The target is a DUF5615 domain-containing protein from the Patescibacteria group.

Target sequence: MAPKRRRYRFKLLLDENFPSRKKLVRLNNRYDVKHITEDVGLSGISDAKVCAYAKKEQRILVTFNVKHFRNQHFITSSFGIIGVSTNFTNDQIDKKLSSFLSKKTPNILRRRYHYIRSD

Starting nanobody, numbered sequentially along the chain: QVQLVESGGGLAQAGGSLRLSCAASGRLSGILYMAWFRQPPGKEREFVAAGSRIRDRTYYADSVKGRFTISRDNAKNTVYLQMNSLKPEDTAVYYCAALSSSSYRESSAVDYWGQGTQVTVSS

This is the structural model for those sequences.
């Protein structure tokens, strides 16, 4: 077994409007999670700059901005994007996102857009 | 399908105050930010302020920080811009904007615009 805390299967970047990683306890315990504002200290930067930062840091971008990030330009400028519906509570986001990632490999998410919806 | 209606513009003297209102109606689901832009005479439309609809966060252009305050009344679906310590360079048509993108500083990222309200600040 690989040592604990040495590596995570996924590195994630939560977008500015996304809940704090402290509200997403399952996700935060299982993966390397950073929030663009609370952990990186960036706010109000453009979608292009968020994508570029995510790509540079090799983090999958997690966002409520499901409309604009479906554009192929943003997808290829990023390390991969997961869109999430705003209709979920924090607990629902935590459960659904953790479950989704438990069934995926980094390669399947890289340079792709995935949308997590309520059924 | 979103309609934005600004009000509260008018004439002010330098150092004065004005409060703009933007009433939003229609289908607001998916809108992440409400923002104010302005277009000074002979210039391009520029960012003034934005507020997240999901988080309690506000953002400002450097030229207005400390003088302008964006706020909202969720019960009325209304966004406000309180403008204090007005300067002649604040003279512009002020536009309310709604967007589903975090690119709230870019006018090209705006999904819906209001008609605008004139603010004129004299010496």
């Amino acid at each position: 077994m690989a040592p604990k805390r040495r590596r995570y299967r996924f590195k994630l970047l939560l977008d500015e409007n996304f809940p704090s990683r402290k509200k997403l306890v399952r996700l935060n315990n299982r993966y390397d999670v950073k929030h663009i504002t609370e952990d990186v200290g960036l706010s109000g930067i453009s979608d292009a700059k968020v994508c570029a930062y995510a790509k540079k840091e090799q983090r999958i971008l997690v966002t409520f901005n499901v409309k604009h990030f479906r554009n192929q330009h943003f997808i290829t400028s990023s390390f991969g994007i997961i869109g999430v519906s705003t209709n979920f509570t924090n607990d629902q986001i935590d459960k659904k996102l953790s479950s989704f990632l438990s069934k995926k490999t980094p390669n399947i998410l890289r340079r792709r857009y995935h949308y997590i919806r309520s059924d | 399908q979103v309609q934005l209606v600004e009000s509260g513009g008018g004439l002010a003297q330098a150092g004065g105050s004005l409060r703009l209102s933007c009433a939003a109606s229609g289908r607001l689901s998916g809108i992440l930010y409400m923002a104010w832009f302005r277009q000074p005479p002979g210039k391009e439309r520029e960012f003034v302020a934005a507020g997240s609809r999901i988080r309690d966060r506000t953002y400002y252009a450097d030229s207005v920080k400390g003088r302008f305050t964006i706020s909202r009344d969720n019960a009325k679906n209304t966004v406000y811009l309180q403008m204090n310590s007005l300067k002649p360079e604040d003279t512009a048509v002020y536009y309310c904007a709604a967007l589903s993108s975090s690119s709230y500083r870019e006018s090209s990222a705006v999904d819906y615009w209001g008609q605008g309200t004139q603010v004129t600040v004299s010496s």

All structures and binding outcomes here are predictions, with no measurements behind them.

## Trial 1

The nanobody's arginine 55 in CDR2 was mutated to phenylalanine, and serine 101 in CDR3 to lysine. Neither had dependable contacts, since the starting design could not be placed reliably on the target. The variant underperformed in silico. Its placement was also uncertain, leaving no structural explanation.

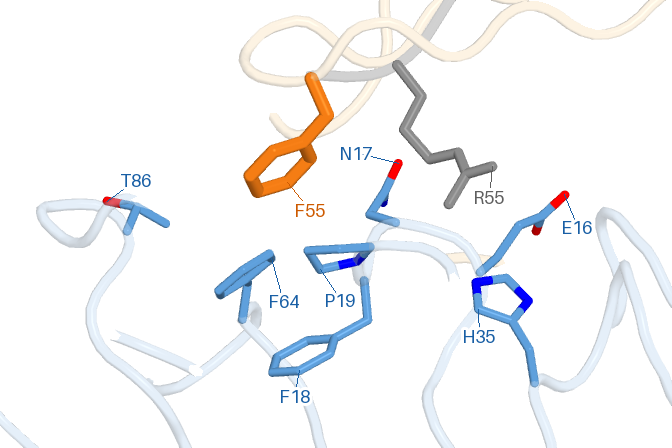
Arginine 55 to phenylalanine near target Asn17 and Phe64, with the old side chain gray, the new one orange and target residues blue. Each close-up shows one of several predicted models, with close polar atoms joined by dashes; only those that persist from model to model count as bonds in the text.

## Trial 2

Arginine 55 to phenylalanine was next paired with arginine 105 to lysine in CDR3, again without known contacts. Predicted affinity was lower and the binding mode stayed unresolved, so the starting design remained the template.

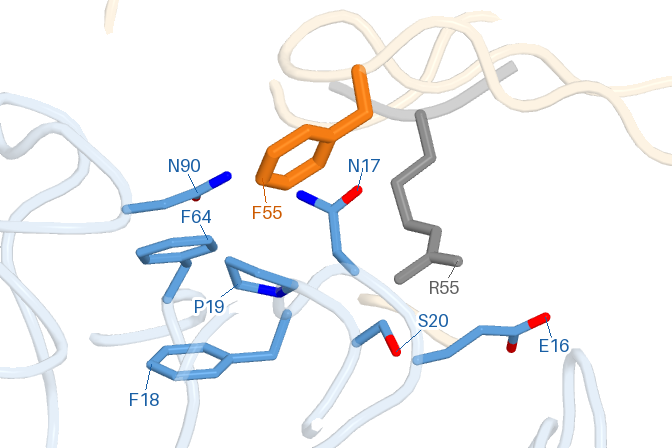
Arginine 55 to phenylalanine, with target Asn17, Pro19 and Phe64.

## Trial 3

Tyrosine 104 to aspartate replaced a CDR3 ring, as yet without a defined partner, with a short acid. The variant scored below the template and offered no trustworthy contacts to interpret.

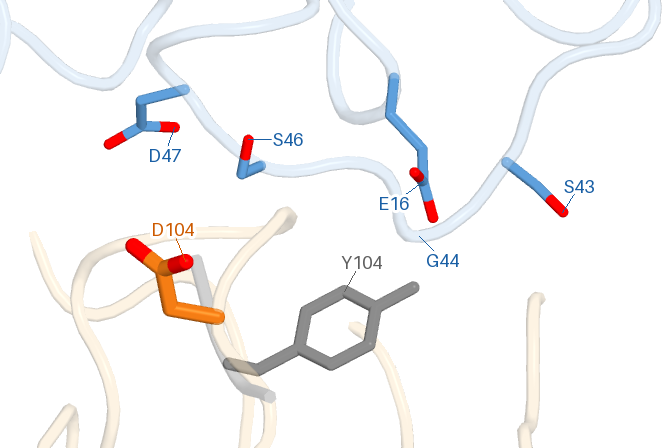
Tyrosine 104 to aspartate, with target Glu16, Ser43 and Gly44.

## Trial 4

Tyrosine 33 to asparagine changed a CDR1 residue with no established contacts. This gave a predicted gain and became the template. The nanobody now adopted a well-defined position, with its Asn33 hydrogen-bonded to target Asn17. A compact amide, able to donate and accept hydrogen bonds, probably suited this polar spot better than a bulky ring.

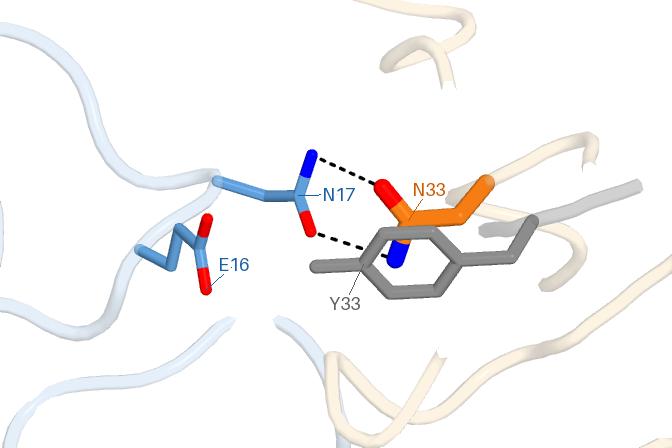
Tyrosine 33 to asparagine, with target Glu16 and Asn17.

## Trial 5

Leucine 32 to glycine in CDR1 was combined with serine 103 to valine in CDR3. The leucine had rested against target Phe64 and Asn65, while the serine hydrogen-bonded to target Asp47 and the backbone of Ile45 and Asp47. Predicted affinity was far lower, and the binding mode became uncertain. Losing either the nonpolar side chain or the hydroxyl could have been responsible.

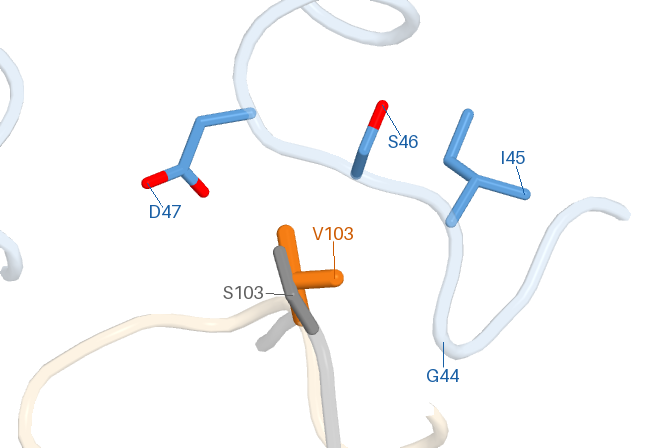
Serine 103 to valine, overlaid on the earlier pose, with target Ile45 and Asp47.

## Trial 6

Tyrosine 104 to lysine removed a side chain that now lay against target Glu16 and Gly44, with the residue hydrogen-bonding to the former and to the latter's backbone. The result was a large predicted loss. No reliable placement survived, suggesting that a positive charge near the glutamate could not substitute for the ring and its hydroxyl.

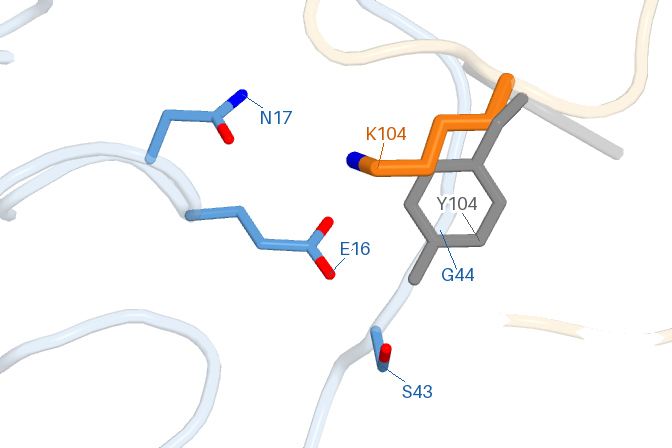
Tyrosine 104 to lysine, with target Glu16 and Gly44.

## Trial 7

Serine 103 to glutamine, alone, altered the residue bonded to target Ile45 and Asp47. It scored far below the template. The complex was no longer well defined. As with valine, the replacement was larger and lacked a hydroxyl, so this site probably needs a small polar group close to the backbone.

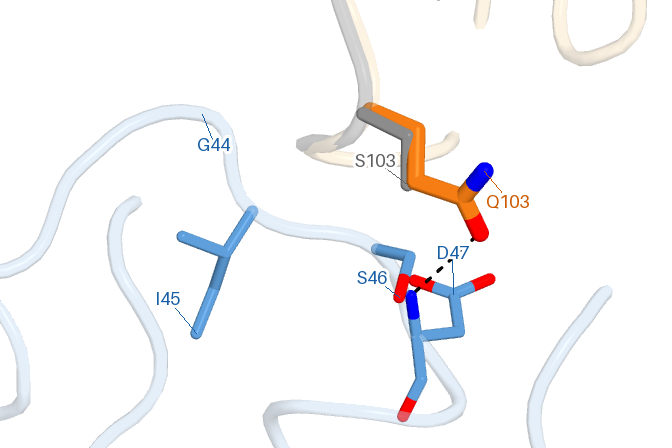
Serine 103 to glutamine, with target Ile45, Ser46 and Asp47.

## Trial 8

Arginine 55 to asparagine came with serine 100 to histidine in CDR3. The arginine had leaned on target Asn17 and Pro19; the serine only grazed target Asn65, Lys67 and His68. The pair outperformed the template in silico and was carried forward.

The nanobody's Asn55 hydrogen-bonded to the backbone of target Asn17, and its His100 lay against target Lys67 and His68, although its Asp111 lost a salt bridge to Lys67. Either mutation may have supplied the benefit.

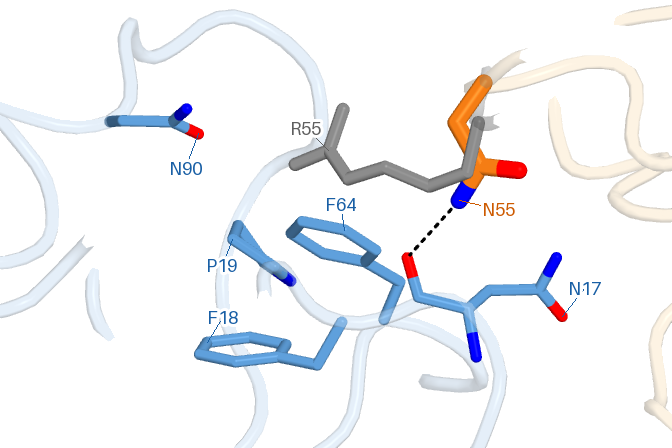
Arginine 55 to asparagine, with target Asn17, Phe18 and Pro19.

## Trial 9

Isoleucine 54 to threonine changed a CDR2 residue that touched target Phe64 and Thr86. Predicted affinity was higher, making this the new template. Threonine kept the Phe64 contact and added a hydrogen bond to the target's Asn17 backbone, while the nanobody's Leu32 and Asn55 also gained bonds to that loop. Having both a methyl and a hydroxyl probably suited this boundary between nonpolar and polar surfaces.

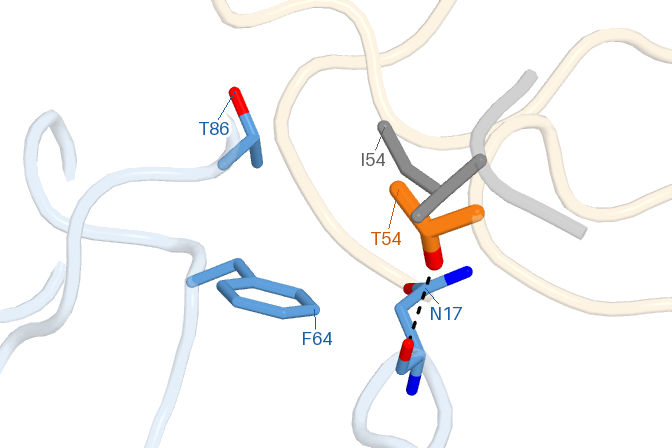
Isoleucine 54 to threonine, with target Asn17, Phe64 and Thr86.

## Trial 10

Leucine 32 to lysine put a charge where the leucine had nestled among target Asn17, Phe64 and Asn65. The mutation was expected to reduce affinity sharply. Lysine kept a backbone hydrogen bond to Asn17 but lay against target Phe64 and Thr86, and the nanobody's His100 lost hold of target Lys67. A long, charged chain apparently filled this spot less well than a branched hydrocarbon.

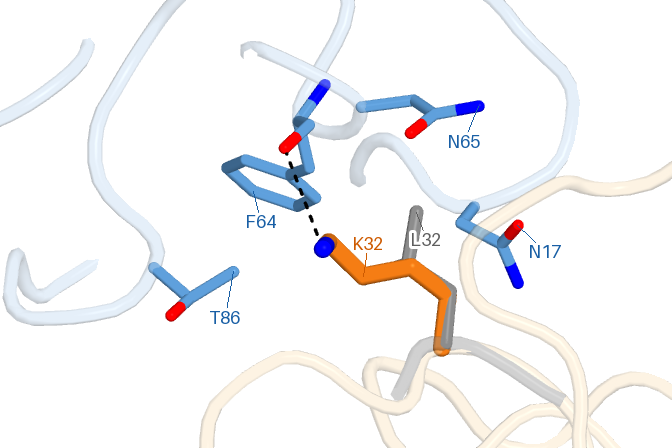
Leucine 32 to lysine, with target Asn17, Phe64, Asn65 and Thr86.

## Trial 11

Threonine 54 to tryptophan was paired with aspartate 111 to threonine in CDR3. The original threonine had engaged target Phe64 and the Asn17 backbone, while the aspartate just brushed target His68. The variant underperformed heavily in silico.

Tryptophan reached target Phe64 and Thr86 but lacked the hydrogen bond, and the nanobody's Thr111 found no lasting partner. Bulk at position 54 is a plausible cause, though the mutations were not separated.

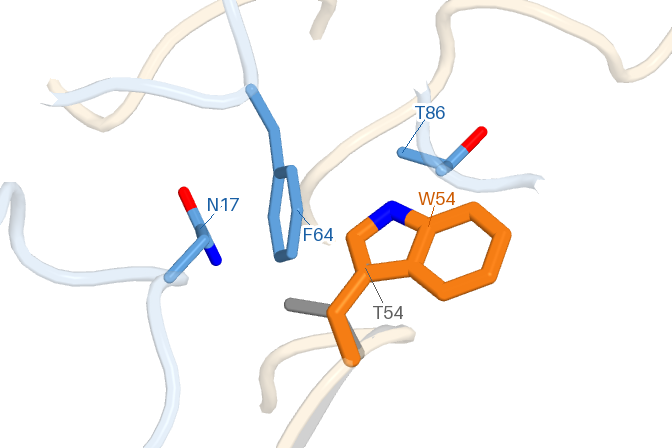
Threonine 54 to tryptophan, with target Asn17, Phe64 and Thr86.

## Trial 12

Leucine 32 to glutamate and tyrosine 104 to leucine altered the contacts around target Phe64 and Glu16, respectively. Predicted affinity fell steeply. The nanobody could no longer be positioned with confidence; a charge beside the phenylalanine, the missing tyrosine, or both may explain why.

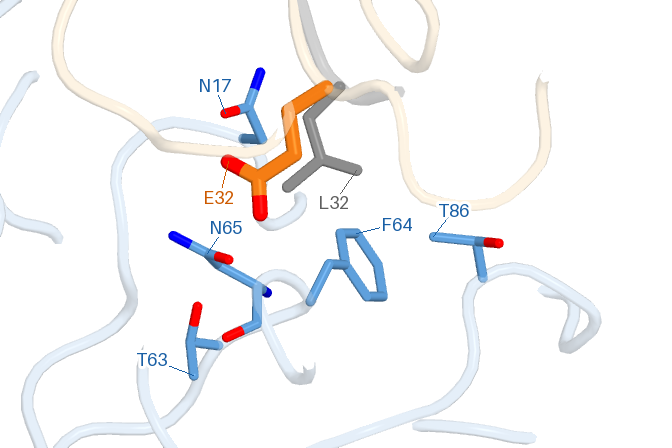
Leucine 32 to glutamate, overlaid on the earlier pose, with target Asn17, Phe64 and Asn65.

## Trial 13

Tyrosine 104 to alanine trimmed the side chain spanning target Glu16 and Gly44 to a methyl group. It scored below the template. Alanine only skimmed Gly44, and the nanobody's Tyr59 also lost contact with Glu16. The complex stayed defined, but leaving the glutamate without these partners probably accounted for the predicted loss.

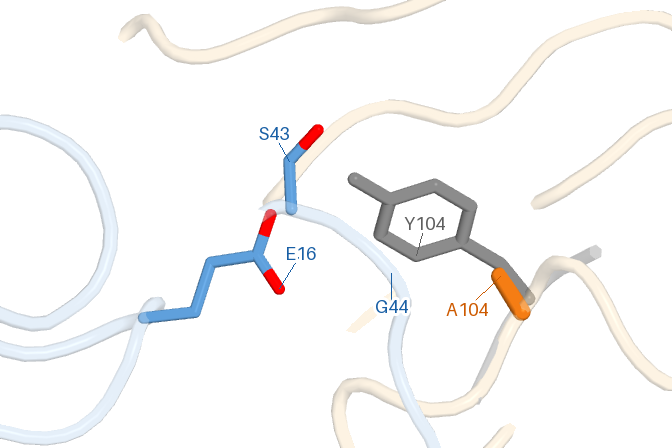
Tyrosine 104 to alanine, with target Glu16, Ser43 and Gly44.

## Trial 14

Tyrosine 59 to leucine in CDR2 accompanied serine 101 to arginine. The tyrosine had hydrogen-bonded to target Glu16 and touched Thr37 and Ser43; the serine sat loosely near target Asp47, Asn65 and His68. Predicted affinity was essentially unchanged, and the template stayed.

Arginine formed a salt bridge with Asp47 and a hydrogen bond with His68, whereas leucine retained only Ser43. The gains and losses may have cancelled.

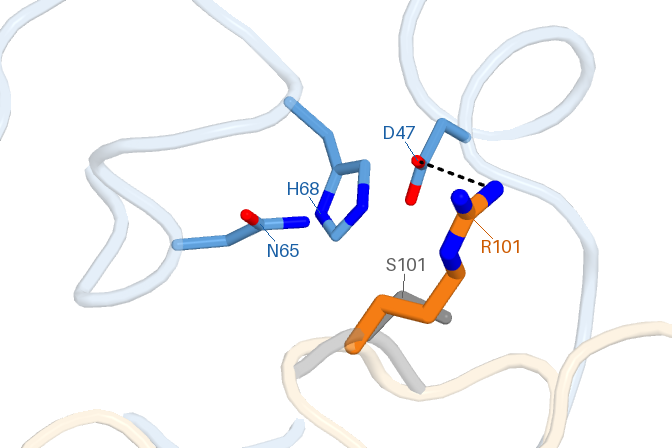
Serine 101 to arginine, with target Asp47, Asn65 and His68.

## Trial 15

Histidine 100 to serine restored the starting residue, alongside arginine 105 to leucine. The histidine had engaged target Lys67 and His68, and the arginine had hydrogen-bonded to target Ser43. Together the mutations were expected to enhance affinity, and both entered the template.

Serine made only glancing contacts, but leucine settled against target Gly44 with a backbone-to-backbone hydrogen bond. The nanobody's Ser103 also regained a bond to target Asp47, while its Tyr59 let go of Glu16. A closer fit along the glycine's loop may have helped, though neither mutation was tested alone.

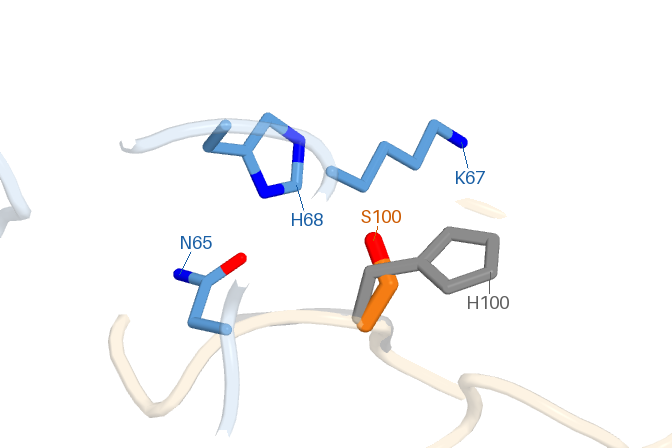
Histidine 100 to serine, with target Asn65, Lys67 and His68.

## Trial 16

Serine 100 to threonine added a methyl group at the fringe of target Asn65, Lys67 and His68. The variant scored level with the template and was not kept. Threonine touched the same residues just as lightly, suggesting that the methyl had little to contribute.

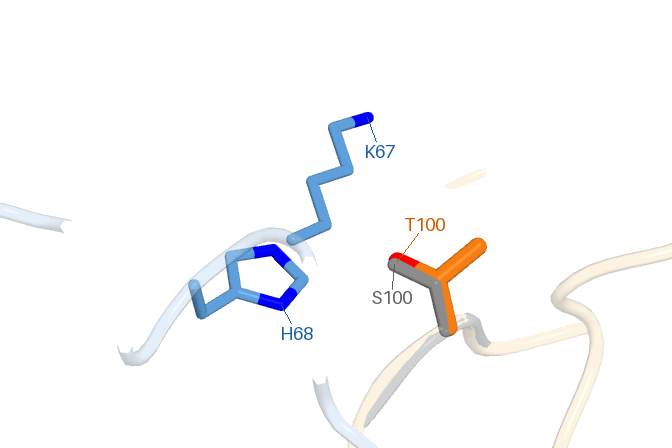
Serine 100 to threonine, with target Lys67 and His68.

## Trial 17

Tyrosine 104 to asparagine placed a short amide where the ring had met target Glu16 and Gly44. A large predicted loss followed. Asparagine made only faint contact with target Ile45, and the nanobody's Ser103 lost its bond to the target's Asp47 backbone. Polarity evidently could not replace tyrosine's reach and flat surface, though the contacts do not clearly explain why this cost more than alanine had.

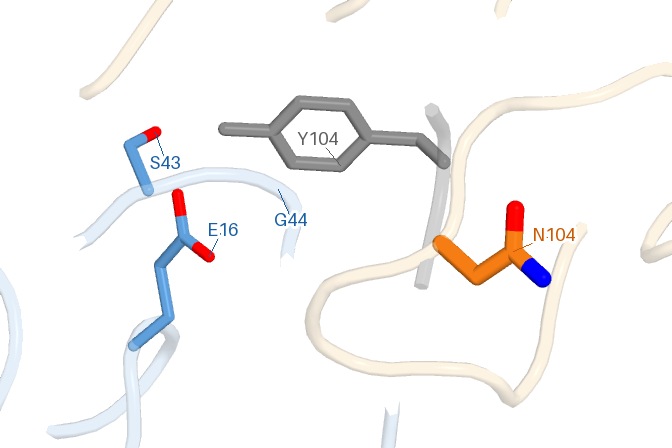
Tyrosine 104 to asparagine, with target Glu16, Ser43 and Gly44.

## The resulting design

The best design came from trial 15 and scored far above the start, with a confidently modelled interface. It carried tyrosine 33 to asparagine, isoleucine 54 to threonine, arginine 55 to asparagine and arginine 105 to leucine.

Final sequence: QVQLVESGGGLAQAGGSLRLSCAASGRLSGILNMAWFRQPPGKEREFVAAGSRTNDRTYYADSVKGRFTISRDNAKNTVYLQMNSLKPEDTAVYYCAALSSSSYLESSAVDYWGQGTQVTVSS

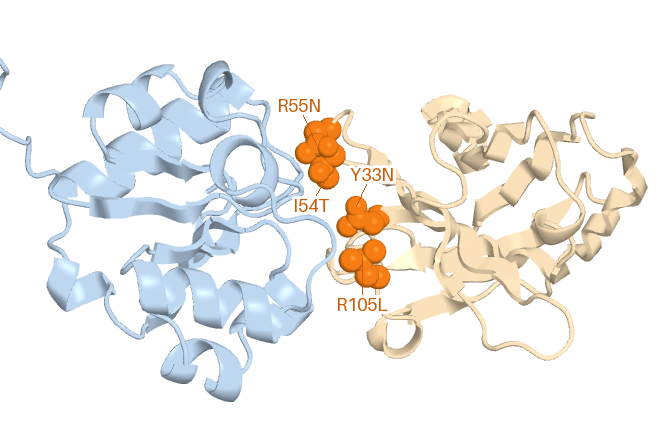
The final complex, with the target pale blue, the nanobody pale orange and side chains that differ from the start as orange spheres.

## What the predictions favor

Around target Asn17 and its neighbouring backbone, the predictions favor compact hydrogen-bonding side chains: the binder's Asn33, Ser52, Thr54 and Asn55. Beside target Phe64, they favor a nonpolar leucine at binder position 32.

Along the target's Gly44 to Asp47 stretch, the preferred binder residues are a small hydroxyl-bearing Ser103, a Tyr104 that also reaches target Glu16, and, less certainly, Leu105. The binder's Arg57 and Asp111 add modelled salt bridges to target Glu38 and Lys67, respectively, while binder position 100 appears fairly tolerant.

The predictions argue against replacing the binder's Tyr104, enlarging its Ser103 or putting a charge at position 32 and, more tentatively, against bulky aromatics at positions 33, 54 and 55.